# Fitting a nanobody to an FMN-dependent dehydrogenase

How does a binder grip a surface made largely of small hydrocarbon side chains and bare backbone? This site, on an FMN-dependent dehydrogenase from Actinomycetes, is rich in valine, proline and alanine. A partner must shield these from water without stranding any polar groups.

Target sequence: MPSYRTVLTVAALRPGRSPGDVEDAARAAVEATTTLEAFQVGIVAGEPHVTVRFTGVDDAEAREVHERVTVAVDAVAETPRRLLGKVVAGRTVPLATGPGAWRE

Starting nanobody: QLQLVESGGGLVQPGGSLRLSCEASGFTYTNHFSYWYRQAPGKQRELVAFIYDPSFIGYADSVKGRFTISRDNAKNTVYLQMNSLRPEDTAIYYCAKRGYGGSGSVLYWGKGTPVTVSS

Computed backbone of the complex, before any changes:
Amino acid sequence: MPSYRTVLTVAALRPGRSPGDVEDAARAAVEATTTLEAFQVGIVAGEPHVTVRFTGVDDAEAREVHERVTVAVDAVAETPRRLLGKVVAGRTVPLATGPGAWRE
Amino acid sequence: QLQLVESGGGLVQPGGSLRLSCEASGFTYTNHFSYWYRQAPGKQRELVAFIYDPSFIGYADSVKGRFTISRDNAKNTVYLQMNSLRPEDTAIYYCAKRGYGGSGSVLYWGKGTPVTVSS
Repeated sequence: MPSYRTVLTVAALRPGRSPGDVEDAARAAVEATTTLEAFQVGIVAGEPHVTVRFTGVDDAEAREVHERVTVAVDAVAETPRRLLGKVVAGRTVPLATGPGAWRE
Repeated sequence: QLQLVESGGGLVQPGGSLRLSCEASGFTYTNHFSYWYRQAPGKQRELVAFIYDPSFIGYADSVKGRFTISRDNAKNTVYLQMNSLRPEDTAIYYCAKRGYGGSGSVLYWGKGTPVTVSS
């Protein structure tokens, strides 16, 4: 089953929120329909990021999960930049995200 | 008023270690991002490590496995343990804290502590 990553810049936690809230929001959003494989924190392009790795049957499902994760995490943190990627041979291959005009 | 004072920089040989400290004063707080940045001559300031709490820590790829950020809330101090130092780690190291000002999160900066890694 393919693996995907949602990568979110974390500019700040919202007042009263904790890192646990970010992981909980991401987990709940993923596990509504699929499996969370990993939740990772790091620096990408000079900014704090979280990476949410999950399984999906195809790219269409992955886009739905990505949107759900993005919305859920945005409720607890400022996430000005986001990326959806497919894991291919241990590498992240960016996928286009967007309404109606998809090319996946 | 929040002040940040870095210490622990200096001259060290390649392969050596240094521990930087950043002591905050002006108020006591938790639930904020703390950062170490560095700026090498002729380069842009770059984020090296951040900590929100022990479960939310991140490192730049260039220092991962060699540098460790930590925080002692009782001393209101953030540390950067730098091991296996390389000449490319030469820079002025700055600590920064993110806190809430009246309209949102704000970065407060220290004055910097120089680190030189040279034989």

Numbering runs sequentially along each chain rather than following an antibody scheme. All structures and interface effects described here are computed, not measured.

Initially, the binder's CDR2 loop and framework residue L47 cover the target around P19, V41, I43 and P48, while CDR1 and CDR3 reach a target loop at A11 and A12. The starting design is the first running best.

## Round 1: F50L/Y100Q

F50L/Y100Q scores below the running best. Binder F50, in CDR2, lies against target V41, I43 and P48, whereas Y100, in CDR3, has no steady partner. The variant has no reliable pose, perhaps because leucine covers less surface than a ring.

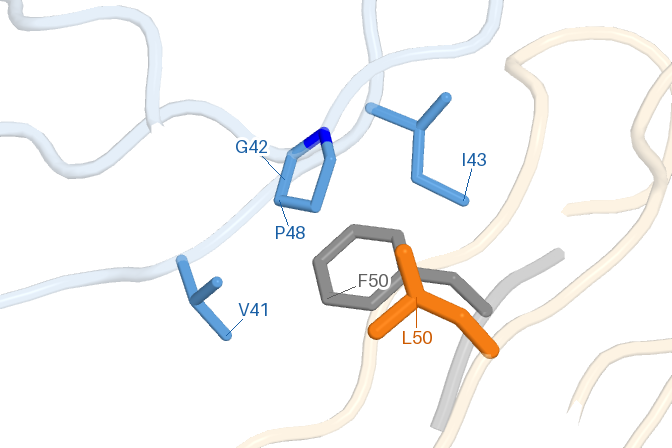
F50L beside target V41, G42, I43 and P48, with the old side chain gray, the new one orange and target residues blue. Each close-up shows one of several predicted models, with close polar atoms joined by dashes; some don't hold up in repeat predictions, and the text doesn't count them.

## Round 2: F56V/R98L

With F56V/R98L, predicted affinity falls sharply. Binder F56, in CDR2, nestles among target V10, P19, V41 and V50, and R98, in CDR3, hydrogen-bonds to the target's A11 backbone. The variant cannot be placed confidently, but valine's shorter reach and leucine's lack of a side-chain donor could both matter.

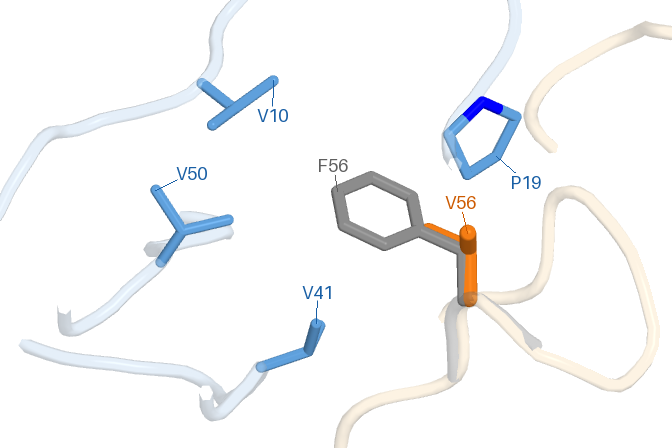
F56V overlaid on the earlier pose, with target V10, P19, V41 and V50.

## Round 3: Y52D/Y100L

Y52D/Y100L is computed to be strongly unfavorable. The binder's Y52, in CDR2, rests on target L13 and P19. Aspartate would put a charge against these nonpolar groups, a plausible penalty, although the new pose is uncertain and Y100L may contribute.

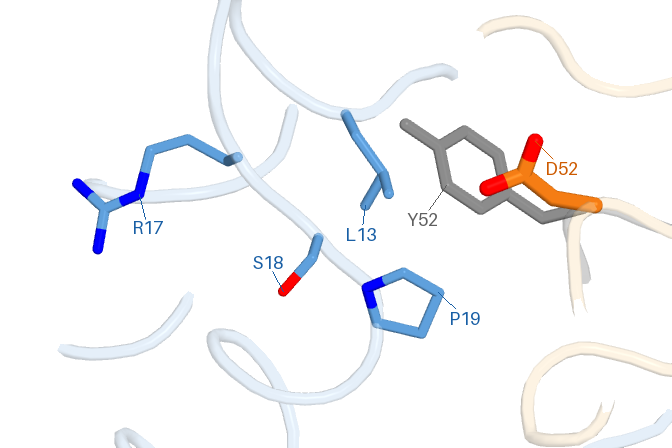
Y52D overlaid on the earlier pose, with target L13, R17, S18 and P19.

## Round 4: Y52E/F56V

Y52E/F56V scores far below the running best. It removes two binder rings that both touch target P19, and no dependable pose remains. Glutamate is longer than aspartate but just as charged, so it probably suits this patch poorly too.

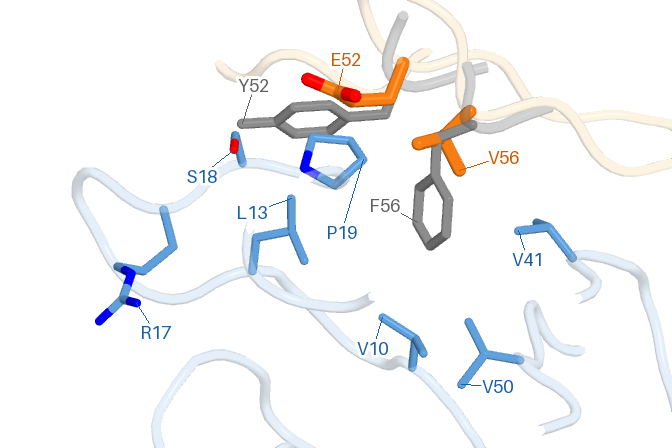
Y52E/F56V overlaid on the earlier pose, with target residues including V10, L13, P19 and V41.

## Round 5: R98Y/S105L

R98Y/S105L is predicted to diminish binding. Tyrosine can donate a hydrogen bond, but its rigid ring may not reach the target's A11 backbone as flexible arginine does. Binder S105, in CDR3, has no steady contact to lose, and the variant's own contacts are unresolved.

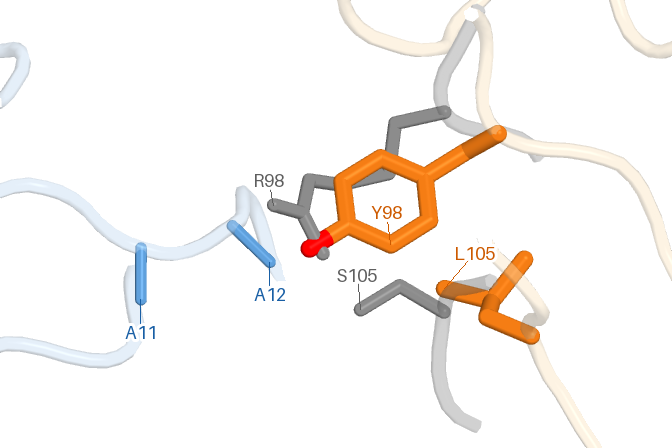
R98Y/S105L with target A11 and A12.

## Round 6: Y52W/F56N

Predicted affinity falls with Y52W/F56N. Tryptophan may crowd the spot where tyrosine meets target L13 and P19, while asparagine offers a polar amide to the target valines around binder F56. Without a trustworthy pose, either explanation remains possible.

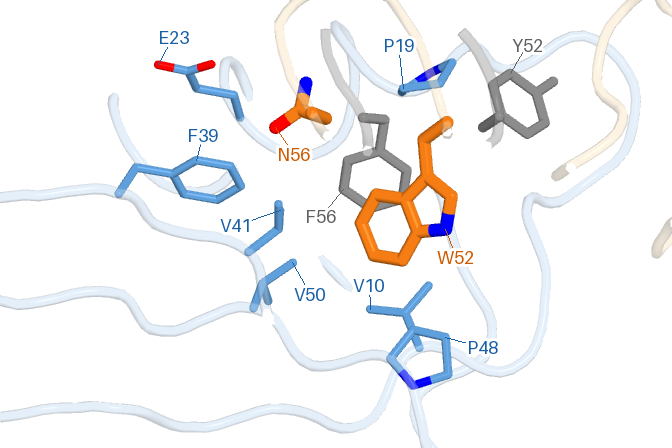
Y52W/F56N with target residues including V10, P19, V41 and V50.

## Round 7: F56I/R98M

F56I/R98M is predicted to diminish binding greatly. Both new side chains are hydrophobic, yet the binder finds no convincing placement. Branched isoleucine may fit poorly where a flat ring meets target P19 and V41, and methionine cannot replace arginine as a donor to target A11.

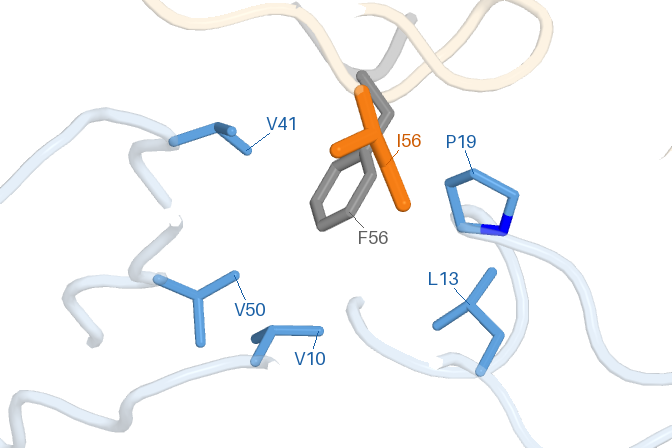
F56I overlaid on the earlier pose, with target V10, L13, P19, V41 and V50.

## Round 8: H32G/I57P

H32G/I57P is computed to be unfavorable. Binder H32, in CDR1, has no steady contact, and I57, in CDR2, only grazes target V41, so lost contacts explain little. Glycine loosens a backbone and proline restricts it, so the uncertain pose may reflect altered loop shapes.

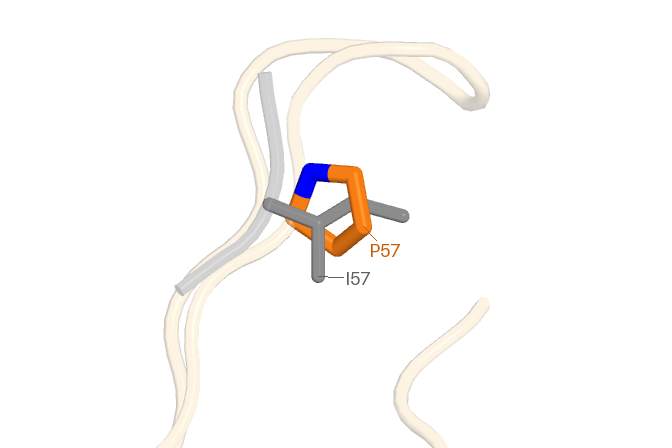
I57P, with no target residue near enough to draw.

## Round 9: F56Y/Y59V

F56Y/Y59V scores below the running best, which is still the starting design. Tyrosine adds a hydroxyl to a binder ring surrounded by nonpolar target residues, where it may lack a partner. Y59, in CDR2, merely brushes target I43, but the pose is unreliable and neither mutation can be singled out.

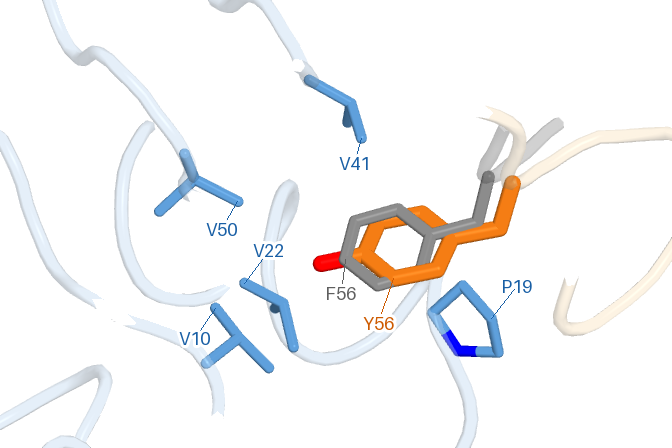
F56Y with target V10, P19, V22, V41 and V50.

## Round 10: Y52L/P54A

With Y52L/P54A, predicted affinity rises, and both mutations enter the running best. Binder L52 keeps tyrosine's contacts with target L13 and P19, while position 54, in CDR2, has no steady contact before or after.

The gains appear elsewhere: binder F33 now meets target A11, binder Y35 meets target P48, and binder F56 meets target V22. A smaller hydrophobe, a backbone freed of proline, or both may let the surfaces settle closer.

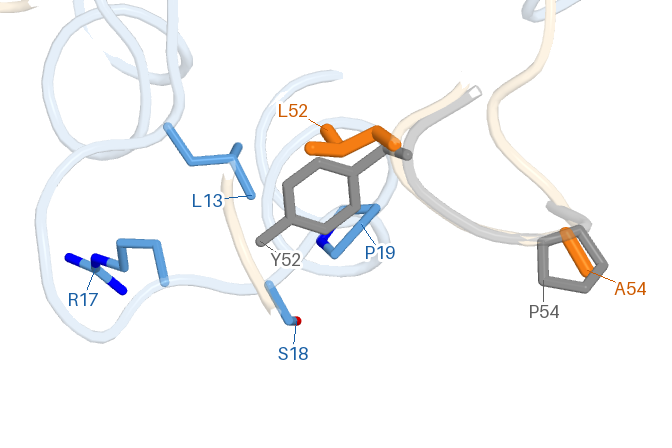
Y52L/P54A with target L13, R17, S18 and P19.

## Round 11: H32G/I57T

H32G/I57T scores far below the new running best and leaves the pose in doubt. The replaced binder residues offer only a glancing touch on target V41, from I57, so contacts do not explain the drop. Glycine may make CDR1 too flexible next to F33.

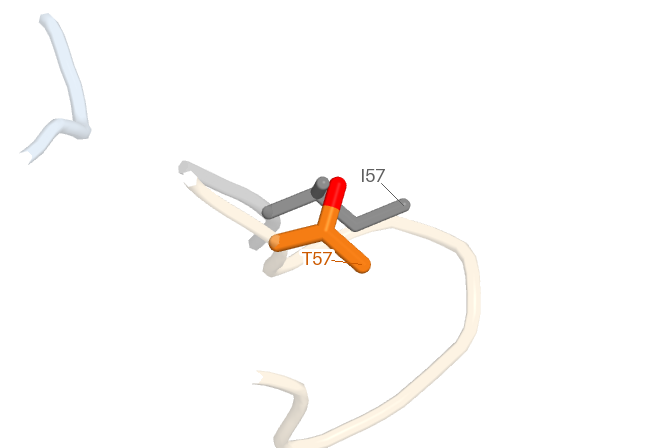
I57T, with no target residue within drawing range.

## Round 12: D53V/Y100L

Predicted affinity falls steeply with D53V/Y100L. In the running best, binder D53, in CDR2, leans on target P19, and binder Y100 now lies against target P15. Aromatic rings pair well with proline, so leucine may be a poor substitute, though D53V could matter as much. The new contacts cannot be assigned.

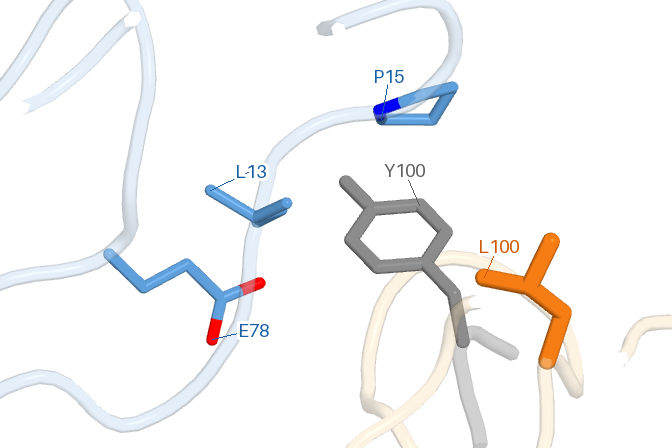
Y100L with target L13, P15 and E78.

## Round 13: F50L/Y100L

F50L/Y100L is computed to be highly unfavorable. Before mutation, binder F50 spans target V41, G42, I43 and P48, and binder Y100 covers target P15; afterward, no clear pose emerges. Leucine is hydrophobic but presumably lacks the broad face these spots reward.

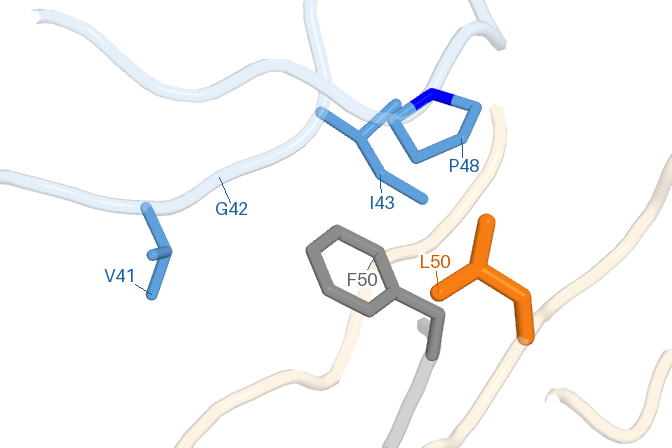
F50L with target V41, G42, I43 and P48.

## Round 14: Y35M/F50V

Y35M/F50V is predicted to diminish binding severely. The binder's Y35, in CDR1, and F50 both press on target P48. Flexible methionine and short valine may leave that proline poorly covered, though the model is too uncertain to show it.

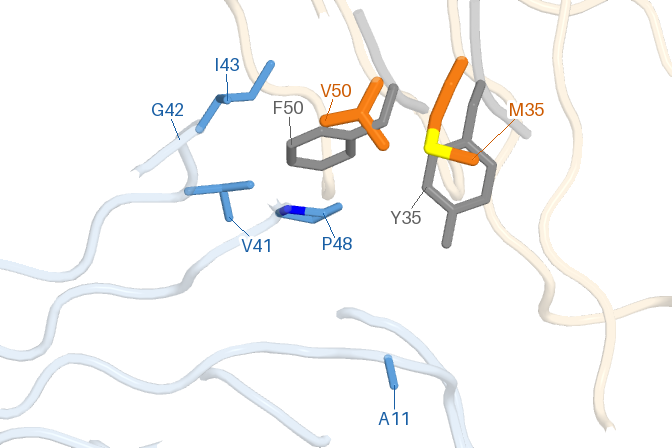
Y35M/F50V with target A11, V41, G42, I43 and P48.

## Round 15: F33W/F50W

F33W/F50W scores far below the running best. Binder F33, in CDR1, fits against target V10, A11, A12 and P48, sharing that proline with binder F50. The tryptophans yield no credible pose, suggesting that at least one position lacks room for a larger ring.

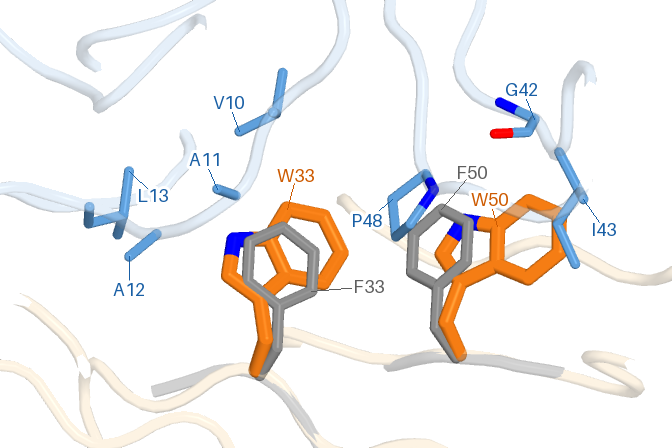
F33W/F50W overlaid on the earlier pose, with target residues including V10, A12, I43 and P48.

## Round 16: H32T/I57T

H32T/I57T is predicted to boost binding greatly, and both mutations join the running best. Local contacts do not explain it: binder T32, like histidine, has no steady partner, and T57, like isoleucine, only skims target V41.

This variant differs from round 11's only at binder position 32, so threonine there is strongly favored over glycine, perhaps because its branched side chain steadies CDR1. How the gain divides between H32T and I57T remains unknown.

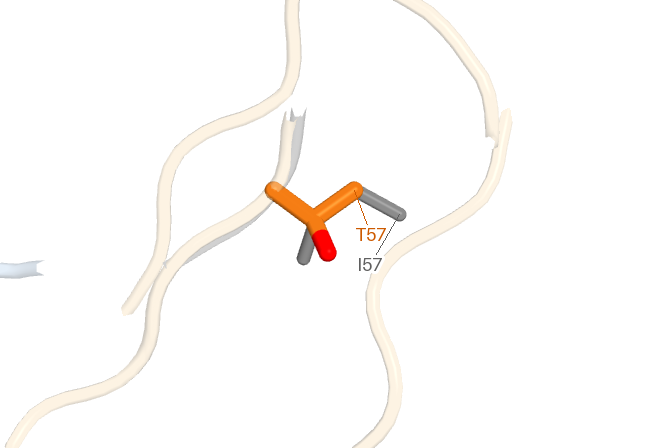
I57T, with no target residue close enough to show.

## Round 17: F33K/T57F

With F33K/T57F, predicted affinity falls a long way. Lysine brings a charge to where the binder's ring covers target V10, A11, A12 and P48, and phenylalanine adds bulk near target V41. Either could account for the loss of a well-defined pose.

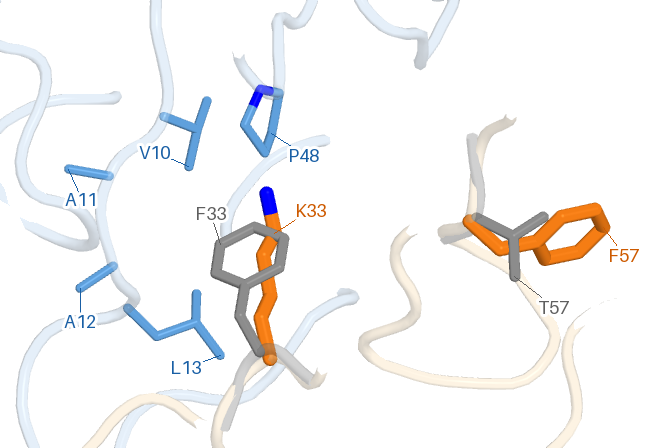
F33K/T57F overlaid on the earlier pose, with target V10, A11, A12, L13 and P48.

## H32T/Y52L/P54A/I57T together

The overall best carries the mutations from rounds 10 and 16. It scores far above the start, with a confidently predicted interface.

Final nanobody: QLQLVESGGGLVQPGGSLRLSCEASGFTYTNTFSYWYRQAPGKQRELVAFILDASFTGYADSVKGRFTISRDNAKNTVYLQMNSLRPEDTAIYYCAKRGYGGSGSVLYWGKGTPVTVSS

Around its hydrophobic core, binder Y29 and Y100 lie against target P15. Binder R98 and Y100 hydrogen-bond to the target backbone at A11 and L13, respectively, and binder S105 hydrogen-bonds to target E78.

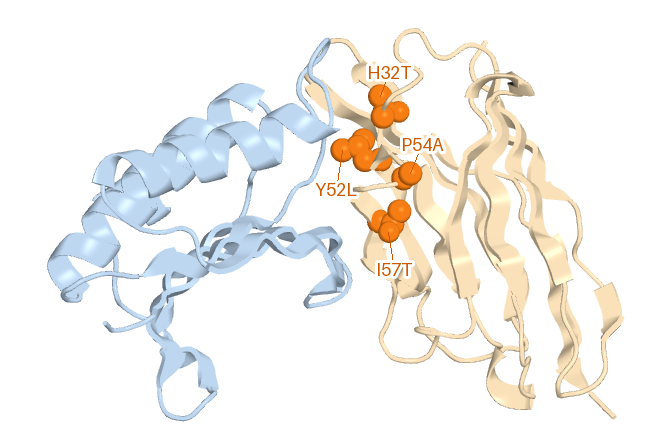
The final complex, with the target pale blue, the binder pale orange and the mutated side chains as orange spheres.

## What this target wants

The predictions favor phenylalanine at binder positions 33, 50 and 56, supported by Y35 and L47, over the target's nonpolar patch. They favor a compact hydrophobe, leucine, at binder position 52 together with A54, and threonines at 32 and 57, where little direct contact occurs. Binder D53 stays against target P19, while R98, Y100 and S105 in CDR3 supply hydrogen bonds.

Because mutations come in pairs, single-position rules are tentative. Still, the predictions disfavor binders that shrink or enlarge the core rings, put a charge at 33 or 52, give up arginine at 98 or tyrosine at 100, or place glycine at 32.